Tuning a nanobody against an Mth938-like protein

The target is an Mth938-like domain-containing protein from Gammaproteobacteria: MDLTLHKPDDTYFVRSFGPEGITVTNTVYPYSLVLSGEKLVSDWPVRSVDALDESHLEPILALEPEIVVLGTGAEHVFPEPKLLMRFYERGIGLETMTTPAACRTFNVLLSEKRNVVAALIQD

The starting nanobody, numbered sequentially along its chain, is: QVQLVESGGGVVQTGDSLMLSCTVSGHTFNISRAGWFRQTPRKQREFVAAIRTILGTEIYGNSVKGRFTVSRDNAKNMVYLRMNSLKPEDTAVYFCAVLLFGQGGGNEEENYKYWGQGTQVTVSS

Predicted structure:
């Protein structure tokens, strides 16, 4: 699916997603990733929410987000409450949804100039 | 609800080294950066150095890069500034400050939420 949003130059955004993966700006990524408008972490080794643990949150937190959009894969899966607490205690907003929905939501929040980080799980 | 207390200031000679300490207490979980600013006699606060709490990445202002080192001790909730090769132009009140998650932006003083009282460093020629 092509997400036709107009972005300022030099900003990471989700251009499209499909069976081949997620296209960020001009590059297709077949595996899970973490991104903001300014930085991309393409070696995020999470394949499912069930495998998500506290060490996996470091790449997300290092981007110093206001809000995190967590894409849980093809289906919406709720993370363990202890992981939700890691965001809450830091004053970070967390929205969980399917990965396709997270791609769309990230682009919207980015276009609104929010300090958003997307954590996008793909299997 | 974060309190910051600086120590280690004083009068030193050009070329000397000095280490400042900052005790960080209170609700510290939402701190994303901890660091140092200085206010010269000209009244502008200048960014000196900061350290990110997640990965420990060090950030330096151009005027101190290569001479100053920022570090932290998480067990003691301390942030340090080691200042080497001090110059008269380093004379200032040095402040410890913290930036919270979600504040965004760069290392401008308006982005830092909590501040210490400051400690004077005077470098004689």
């Amino acid at each position: 699916m092509d997400l036709t949003l107009h972005k300022p130059d030099d900003t990471y955004f989700v251009r499209s997603f499909g069976p081949e993966g997620i296209t960020v700006t001009n590059t297709v990524y077949p595996y899970s990733l973490v991104l903001s408008g300014e930085k991309l972490v393409s070696d995020w080794p999470v394949r499912s929410v069930d495998a998500l643990d506290e060490s996996h949150l470091e790449p997300i937190l290092a981007l110093e987000p206001e809000i995190v959009v967590l894409g849980t894969g093809a289906e919406h899966v709720f993370p363990e409450p202890k992981l939700l607490m890691r965001f809450y205690e830091r004053g970070i907003g967390l929205e969980t949804m399917t990965t396709p929905a997270a791609c769309r939501t990230f682009n919207v929040l980015l276009s609104e100039k929010r300090n958003v980080v997307a954590a996008l799980i793909q299997d | 609800q974060v309190q910051l207390v600086e120590s280690g200031g004083g009068v030193v000679q050009t070329g000397d080294s000095l280490m400042l300490s900052c005790t960080v207490s209170g609700h510290t979980f939402n701190i994303s950066r901890a660091g140092w600013f200085r206010q010269t006699p000209r009244k502008q606060r200048e960014f000196v150095a900061a350290i990110r709490t997640i990965l420990g990445t060090e950030i330096y202002g151009n005027s101190v890069k290569g001479r100053f080192t920022v570090s932290r001790d998480n067990a003691k909730n301390m942030v340090y500034l080691r200042m080497n090769s001090l110059k008269p132009e380093d004379t200032a009140v040095y402040f410890c400050a913290v930036l919270l998650f979600g504040q965004g932006g760069g290392n401008e003083e308006e982005n830092y939420k909590y501040w210490g009282q400051g400690t004077q460093v005077t470098v004689s020629s």

No experiments are involved; all structures and binding effects here are computational predictions.

What happens when G104R puts an arginine into the nanobody's CDR3?

Result: The mutation is predicted to be neutral, and the starting design remains the incumbent, the best so far. Gly104 only grazes target Asn115, whereas Arg104 rests against it, forms a salt bridge with target Glu38 and hydrogen-bonds to the backbone of target Lys113 and Arg114. The cost of desolvating and ordering a flexible side chain may cancel these gains.

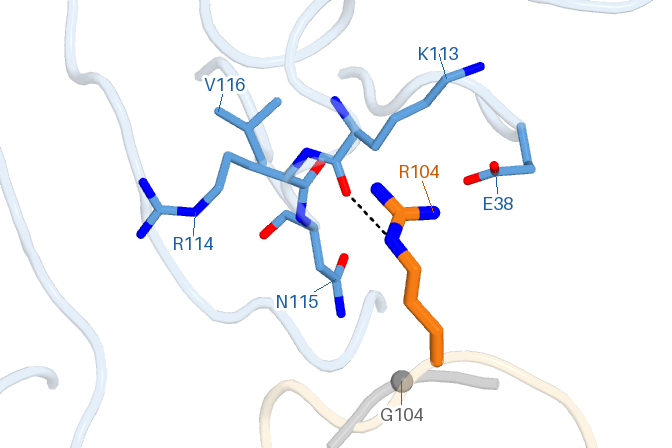
G104R, with the old side chain gray, the new one orange, and target residues including Glu38, Lys113, Arg114 and Asn115 blue. Each close-up shows one of several predicted models, with close polar atoms joined by dashes; a bond that most other predictions lack is treated as absent in the text.

How does an arginine fare in CDR2, as I54R?

Result: This mutant is expected to be a far weaker binder. Ile54 lies against Glu58, Leu61 and Ala62 on a target helix, and with Arg54 the nanobody cannot be placed reliably. A long, charged side chain probably suits this small nonpolar patch poorly, despite the nearby glutamate.

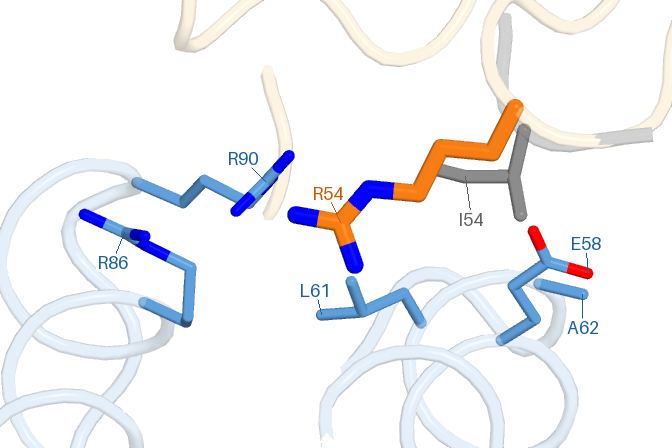
I54R laid onto the incumbent's pose, near target Glu58, Leu61 and Ala62.

What does L99K, a change from leucine to lysine in CDR3, do?

Result: The calculation favors it, and the mutant becomes the incumbent. Neither residue makes a lasting contact with the target. Elsewhere, binder Leu55 gains contact with target Glu58, while binder Ser32 loses its hydrogen bond to target Glu64. These shifts do not clearly explain the gain, which may be indirect.

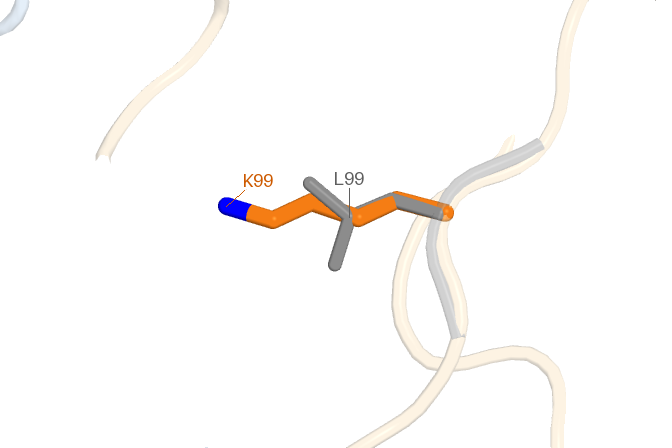
L99K with the old binder laid onto the new pose and no target residue close enough to draw.

What follows from N30R in CDR1?

Result: Predicted affinity is about the same, so the incumbent stays. Asn30 and Arg30 both lean on target Arg90. The mutant also loses a backbone hydrogen bond between binder Gly102 and target Glu64.

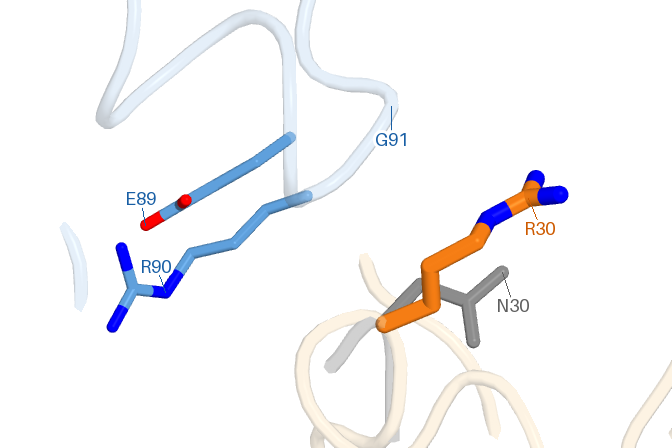
N30R beside target Glu89, Arg90 and Gly91.

What if I54Y brings an aromatic ring into CDR2?

Result: The mutation is predicted to be strongly deleterious. Ile54 sits on target Leu61 and Ala62, but Tyr54 yields no dependable model of the complex. The ring may be too bulky for the space beside the helix.

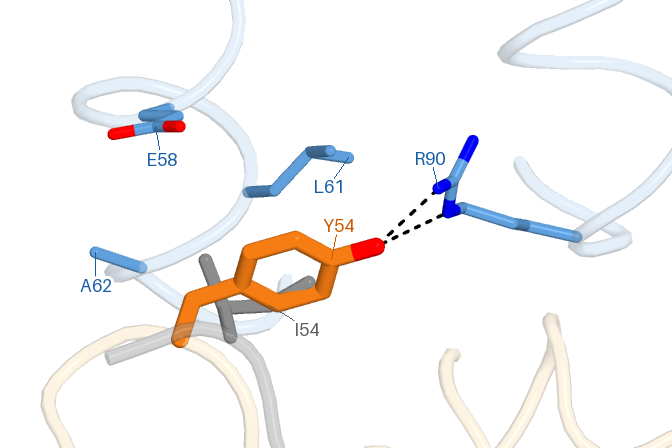
I54Y with target Glu58, Leu61, Ala62 and Arg90.

How does the design respond to G102F in CDR3?

Result: Affinity is expected to fall sharply. The backbone of Gly102 hydrogen-bonds to the target backbone at Glu64 and Pro65, and with phenylalanine the binding mode becomes uncertain. Having no side chain probably lets glycine approach closely or adopt the conformation this pairing needs.

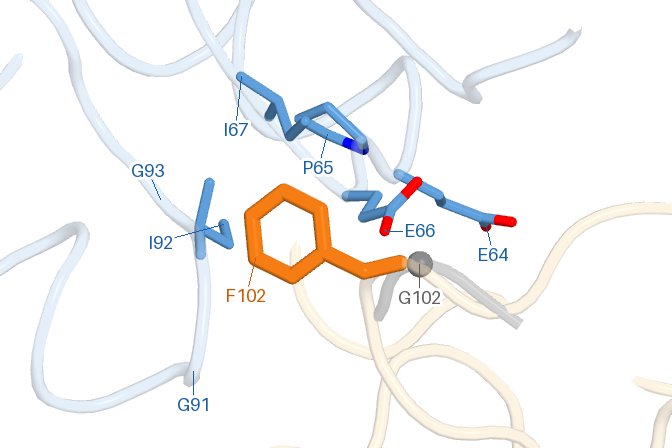
G102F laid onto the incumbent's pose, near target Glu64, Pro65, Glu66 and Gly91.

What comes of trimming one carbon from a CDR2 side chain with I54V?

Result: The mutant is expected to be a weaker binder and is set aside. Val54 touches target Leu61 and Ala62 just as Ile54 does. It may fill the space less fully in this design, though the contacts alone show no difference.

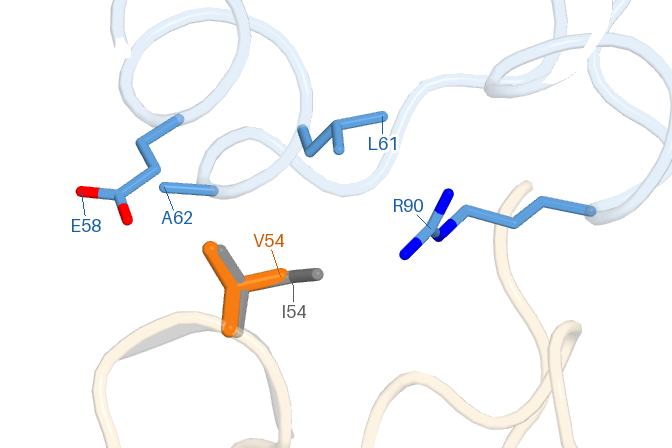
I54V facing target Glu58, Leu61, Ala62 and Arg90.

What is the effect of R33Y in CDR1?

Result: It is heavily disfavored by the calculation. Arg33 lies along target Glu64 and forms a salt bridge with it, while the tyrosine mutant has no convincing placement. Tyrosine can donate a hydrogen bond but lacks the positive charge that seems to matter here.

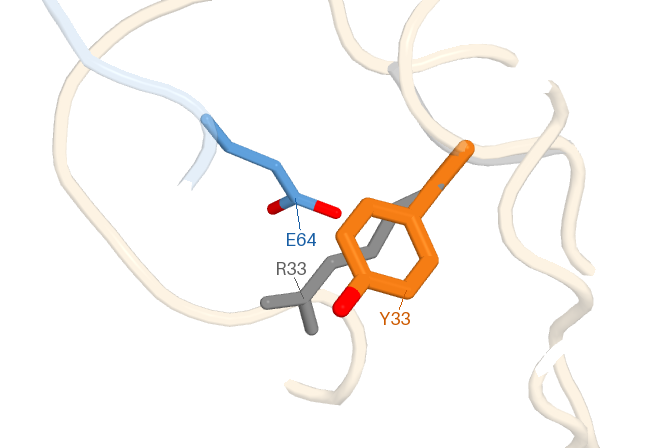
R33Y laid onto the incumbent's pose beside target Glu64.

And if S32Y and R33E change two CDR1 neighbors together?

Result: The pair is expected to reduce affinity greatly. Ser32 and Arg33 both contact target Glu64, and no trustworthy complex emerges once they are replaced. Glu33 would bring like charges together and Tyr32 could crowd the site, but their effects cannot be separated.

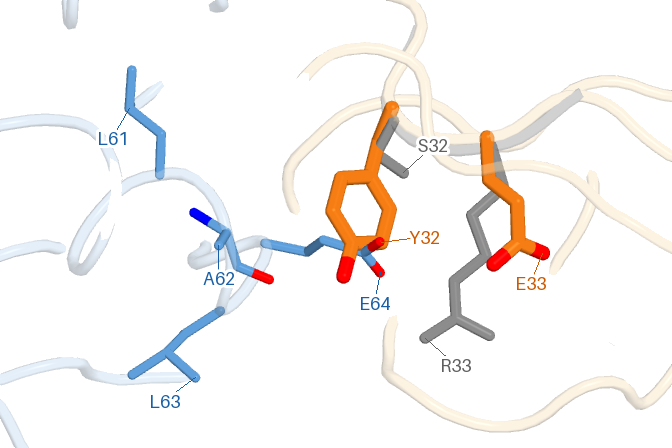
S32Y and R33E laid onto the incumbent's pose, with target Leu61, Ala62, Leu63 and Glu64.

What about combining F29L in CDR1 with R52K in CDR2?

Result: This mutant is expected to be a stronger binder and takes over as incumbent, with L99K retained. Leu29, like Phe29, only brushes target Glu89 and Arg90. Arg52 hardly reaches target Glu64 in the previous incumbent, whereas Lys52 forms a salt bridge with it, and binder Ser32 regains its hydrogen bond to the same glutamate. Better engagement of that acid is a plausible cause, although neither mutation is tested alone.

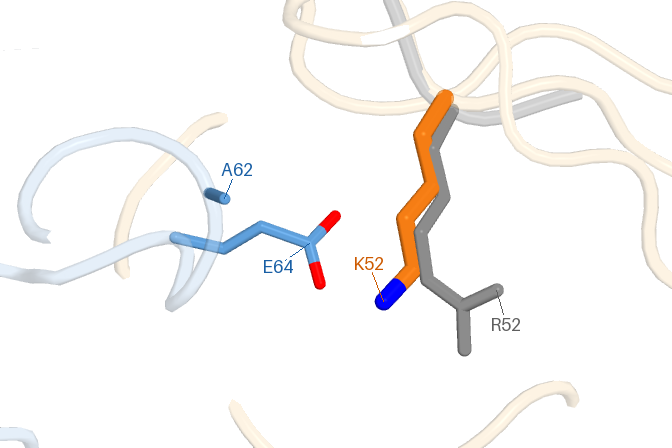
R52K with target Ala62 and Glu64.

How do two nonpolar replacements, S32L in CDR1 and Q103V in CDR3, turn out?

Result: The calculation strongly disfavors them. Ser32 touches and hydrogen-bonds to target Glu64, Gln103 skims target Asn115, and the double mutant cannot be positioned with confidence. Replacing a small hydroxyl group with hydrocarbon bulk beside a charge is a likely cost, but Val103 may contribute too.

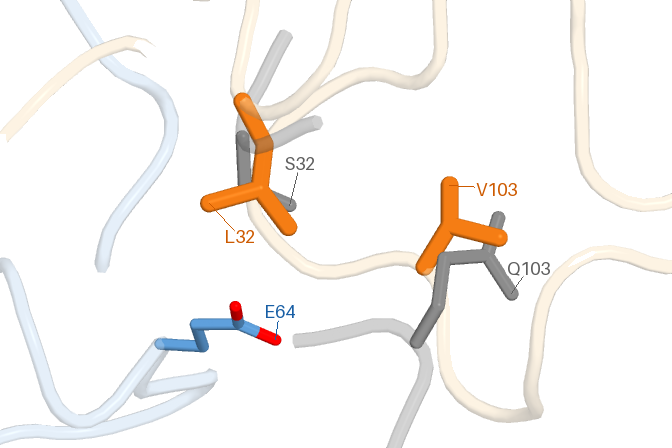
S32L and Q103V, with target Glu64.

Does removing a charge from the binder's CDR3 with K113A matter?

Result: The change is predicted to be neutral and is not carried forward. Neither Lys113 nor Ala113 of the binder keeps contact with the target, which fits a position outside the interface.

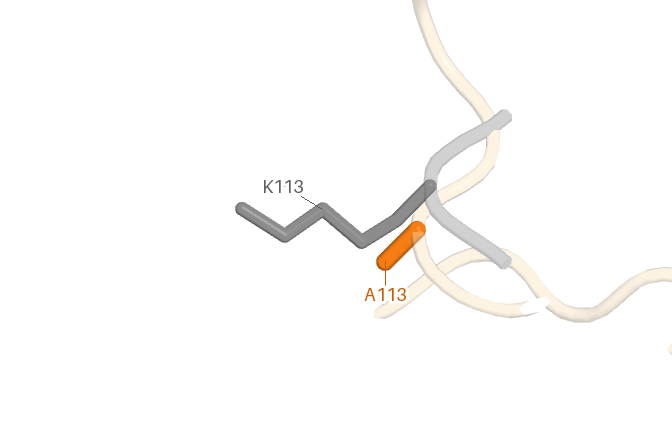
K113A, with no target residue near enough to be shown.

What does N30R do now that F29L and R52K are present?

Result: Here it is expected to enhance affinity, and it joins the incumbent. Both Asn30 and Arg30 again rest on target Arg90, so this contact does not explain the gain. This time the backbone bond from binder Gly102 is not lost, which may help. A mutation's predicted value can depend on the sequence around it.

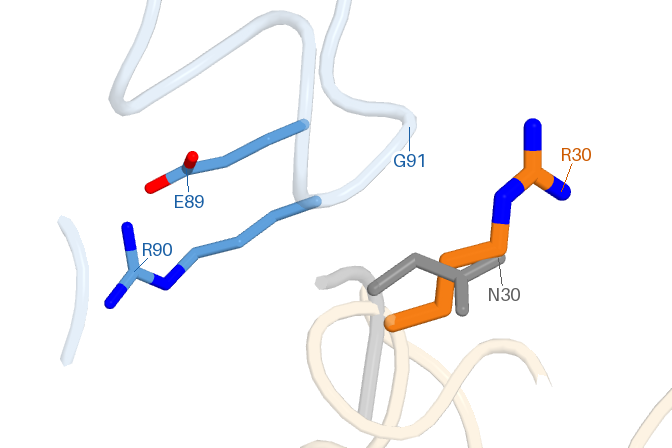
N30R near target Glu89, Arg90 and Gly91.

How does I54V behave in this updated background?

Result: The calculation has no real preference, and Ile54 stays. Both side chains still meet target Leu61 and Ala62. The contacts do not reveal why the earlier penalty for valine disappears.

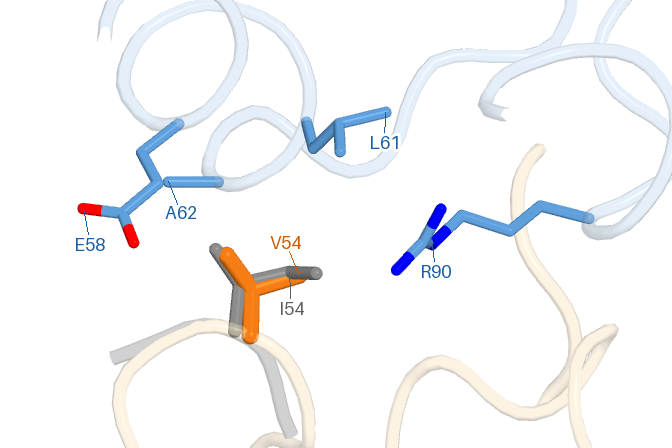
I54V alongside target Glu58, Leu61, Ala62 and Arg90.

What happens when F101S swaps a CDR3 ring for a small polar group?

Result: A much weaker binder is expected. Phe101 nestles against target Glu64, Arg90 and Ile92, while the serine mutant finds no well-defined position. The ring probably covers nonpolar surface, on the isoleucine and the stems of the charged residues, that serine cannot.

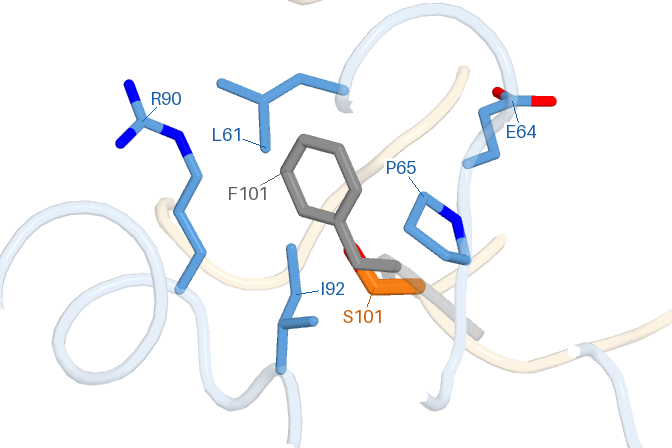
F101S among target Leu61, Glu64, Pro65, Arg90 and Ile92.

Where does G102I, with its branched side chain in CDR3, lead?

Result: It is predicted to be highly deleterious. The backbone bonds from Gly102 to target Glu64 and Pro65 give way to glancing contacts between Ile102 and target Glu66 and Gly91. Binder Lys52 gains packing against Glu64, but binder Ser32 loses its hydrogen bond there. As with phenylalanine, bulk appears incompatible with the backbone pairing.

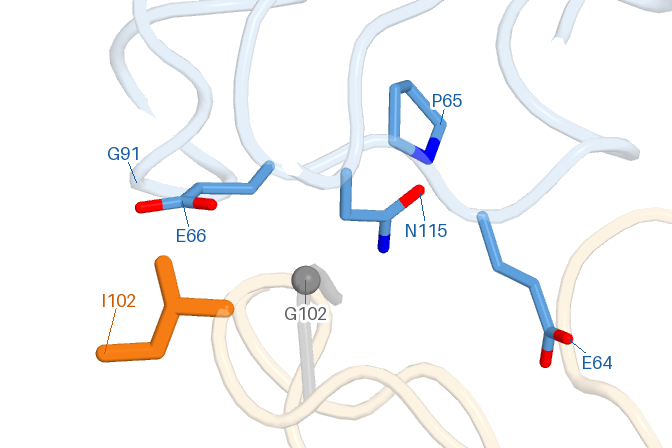
G102I with target Glu64, Pro65, Glu66, Gly91 and Asn115.

What if I54L keeps the size of the CDR2 side chain but moves its branch?

Result: The mutation is expected to reduce affinity, so the incumbent stands. Leu54 keeps the contacts with target Leu61 and Ala62 and adds Glu58, but neighboring binder Leu55 loses touch with Ala62. Shape therefore seems to matter as well as hydrophobicity.

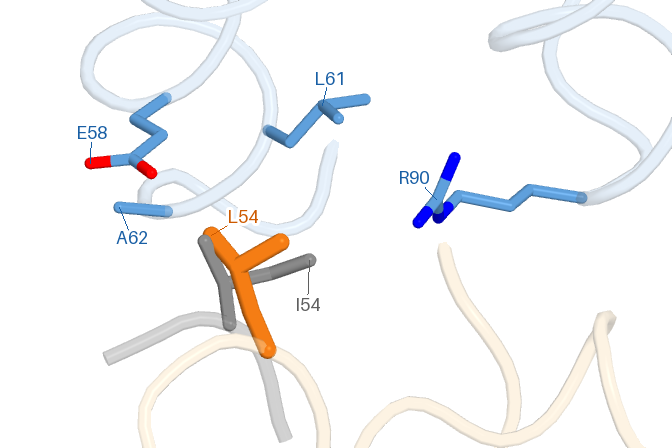
I54L next to target Glu58, Leu61, Ala62 and Arg90.

The best design overall carries F29L, N30R, R52K and L99K. It has a confidently modelled interface and is expected to be a far stronger binder than the starting nanobody.

Its sequence is: QVQLVESGGGVVQTGDSLMLSCTVSGHTLRISRAGWFRQTPRKQREFVAAIKTILGTEIYGNSVKGRFTVSRDNAKNMVYLRMNSLKPEDTAVYFCAVKLFGQGGGNEEENYKYWGQGTQVTVSS

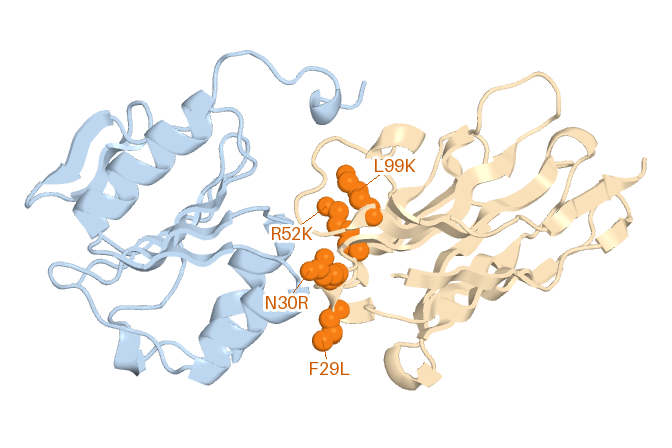
The whole final complex, with the target pale blue, the binder pale orange and the side chains that differ from the start as orange spheres.

The predictions favor a binder organized around target Glu64, with a small hydrogen-bonding Ser32 and a positive Arg33 in CDR1. In CDR3 they favor an aromatic Phe101 against target Glu64, Arg90 and Ile92, followed by Gly102, whose backbone pairs with that of target Glu64 and Pro65. In CDR2, nonpolar Ile54 covers target Leu61 and Ala62, with binder Leu55 also on Ala62. A compact, beta-branched residue suits position 54 best, although valine matches isoleucine in only one of two backgrounds.

Binder Leu29 and Arg30 meet target Glu89 and Arg90, respectively, and the arginine is favored only after F29L and R52K are in place. That pair is favored jointly, but the Lys52 salt bridge is not among the final design's main contacts, and Lys99 helps without any steady contact of its own.

The calculations argue against arginine, tyrosine or leucine at binder position 54, bulk at 102, serine in place of the ring at 101, and changes that strip target Glu64 of its partners at binder positions 32 and 33. Extra polar contacts from binder position 104 bring no predicted gain.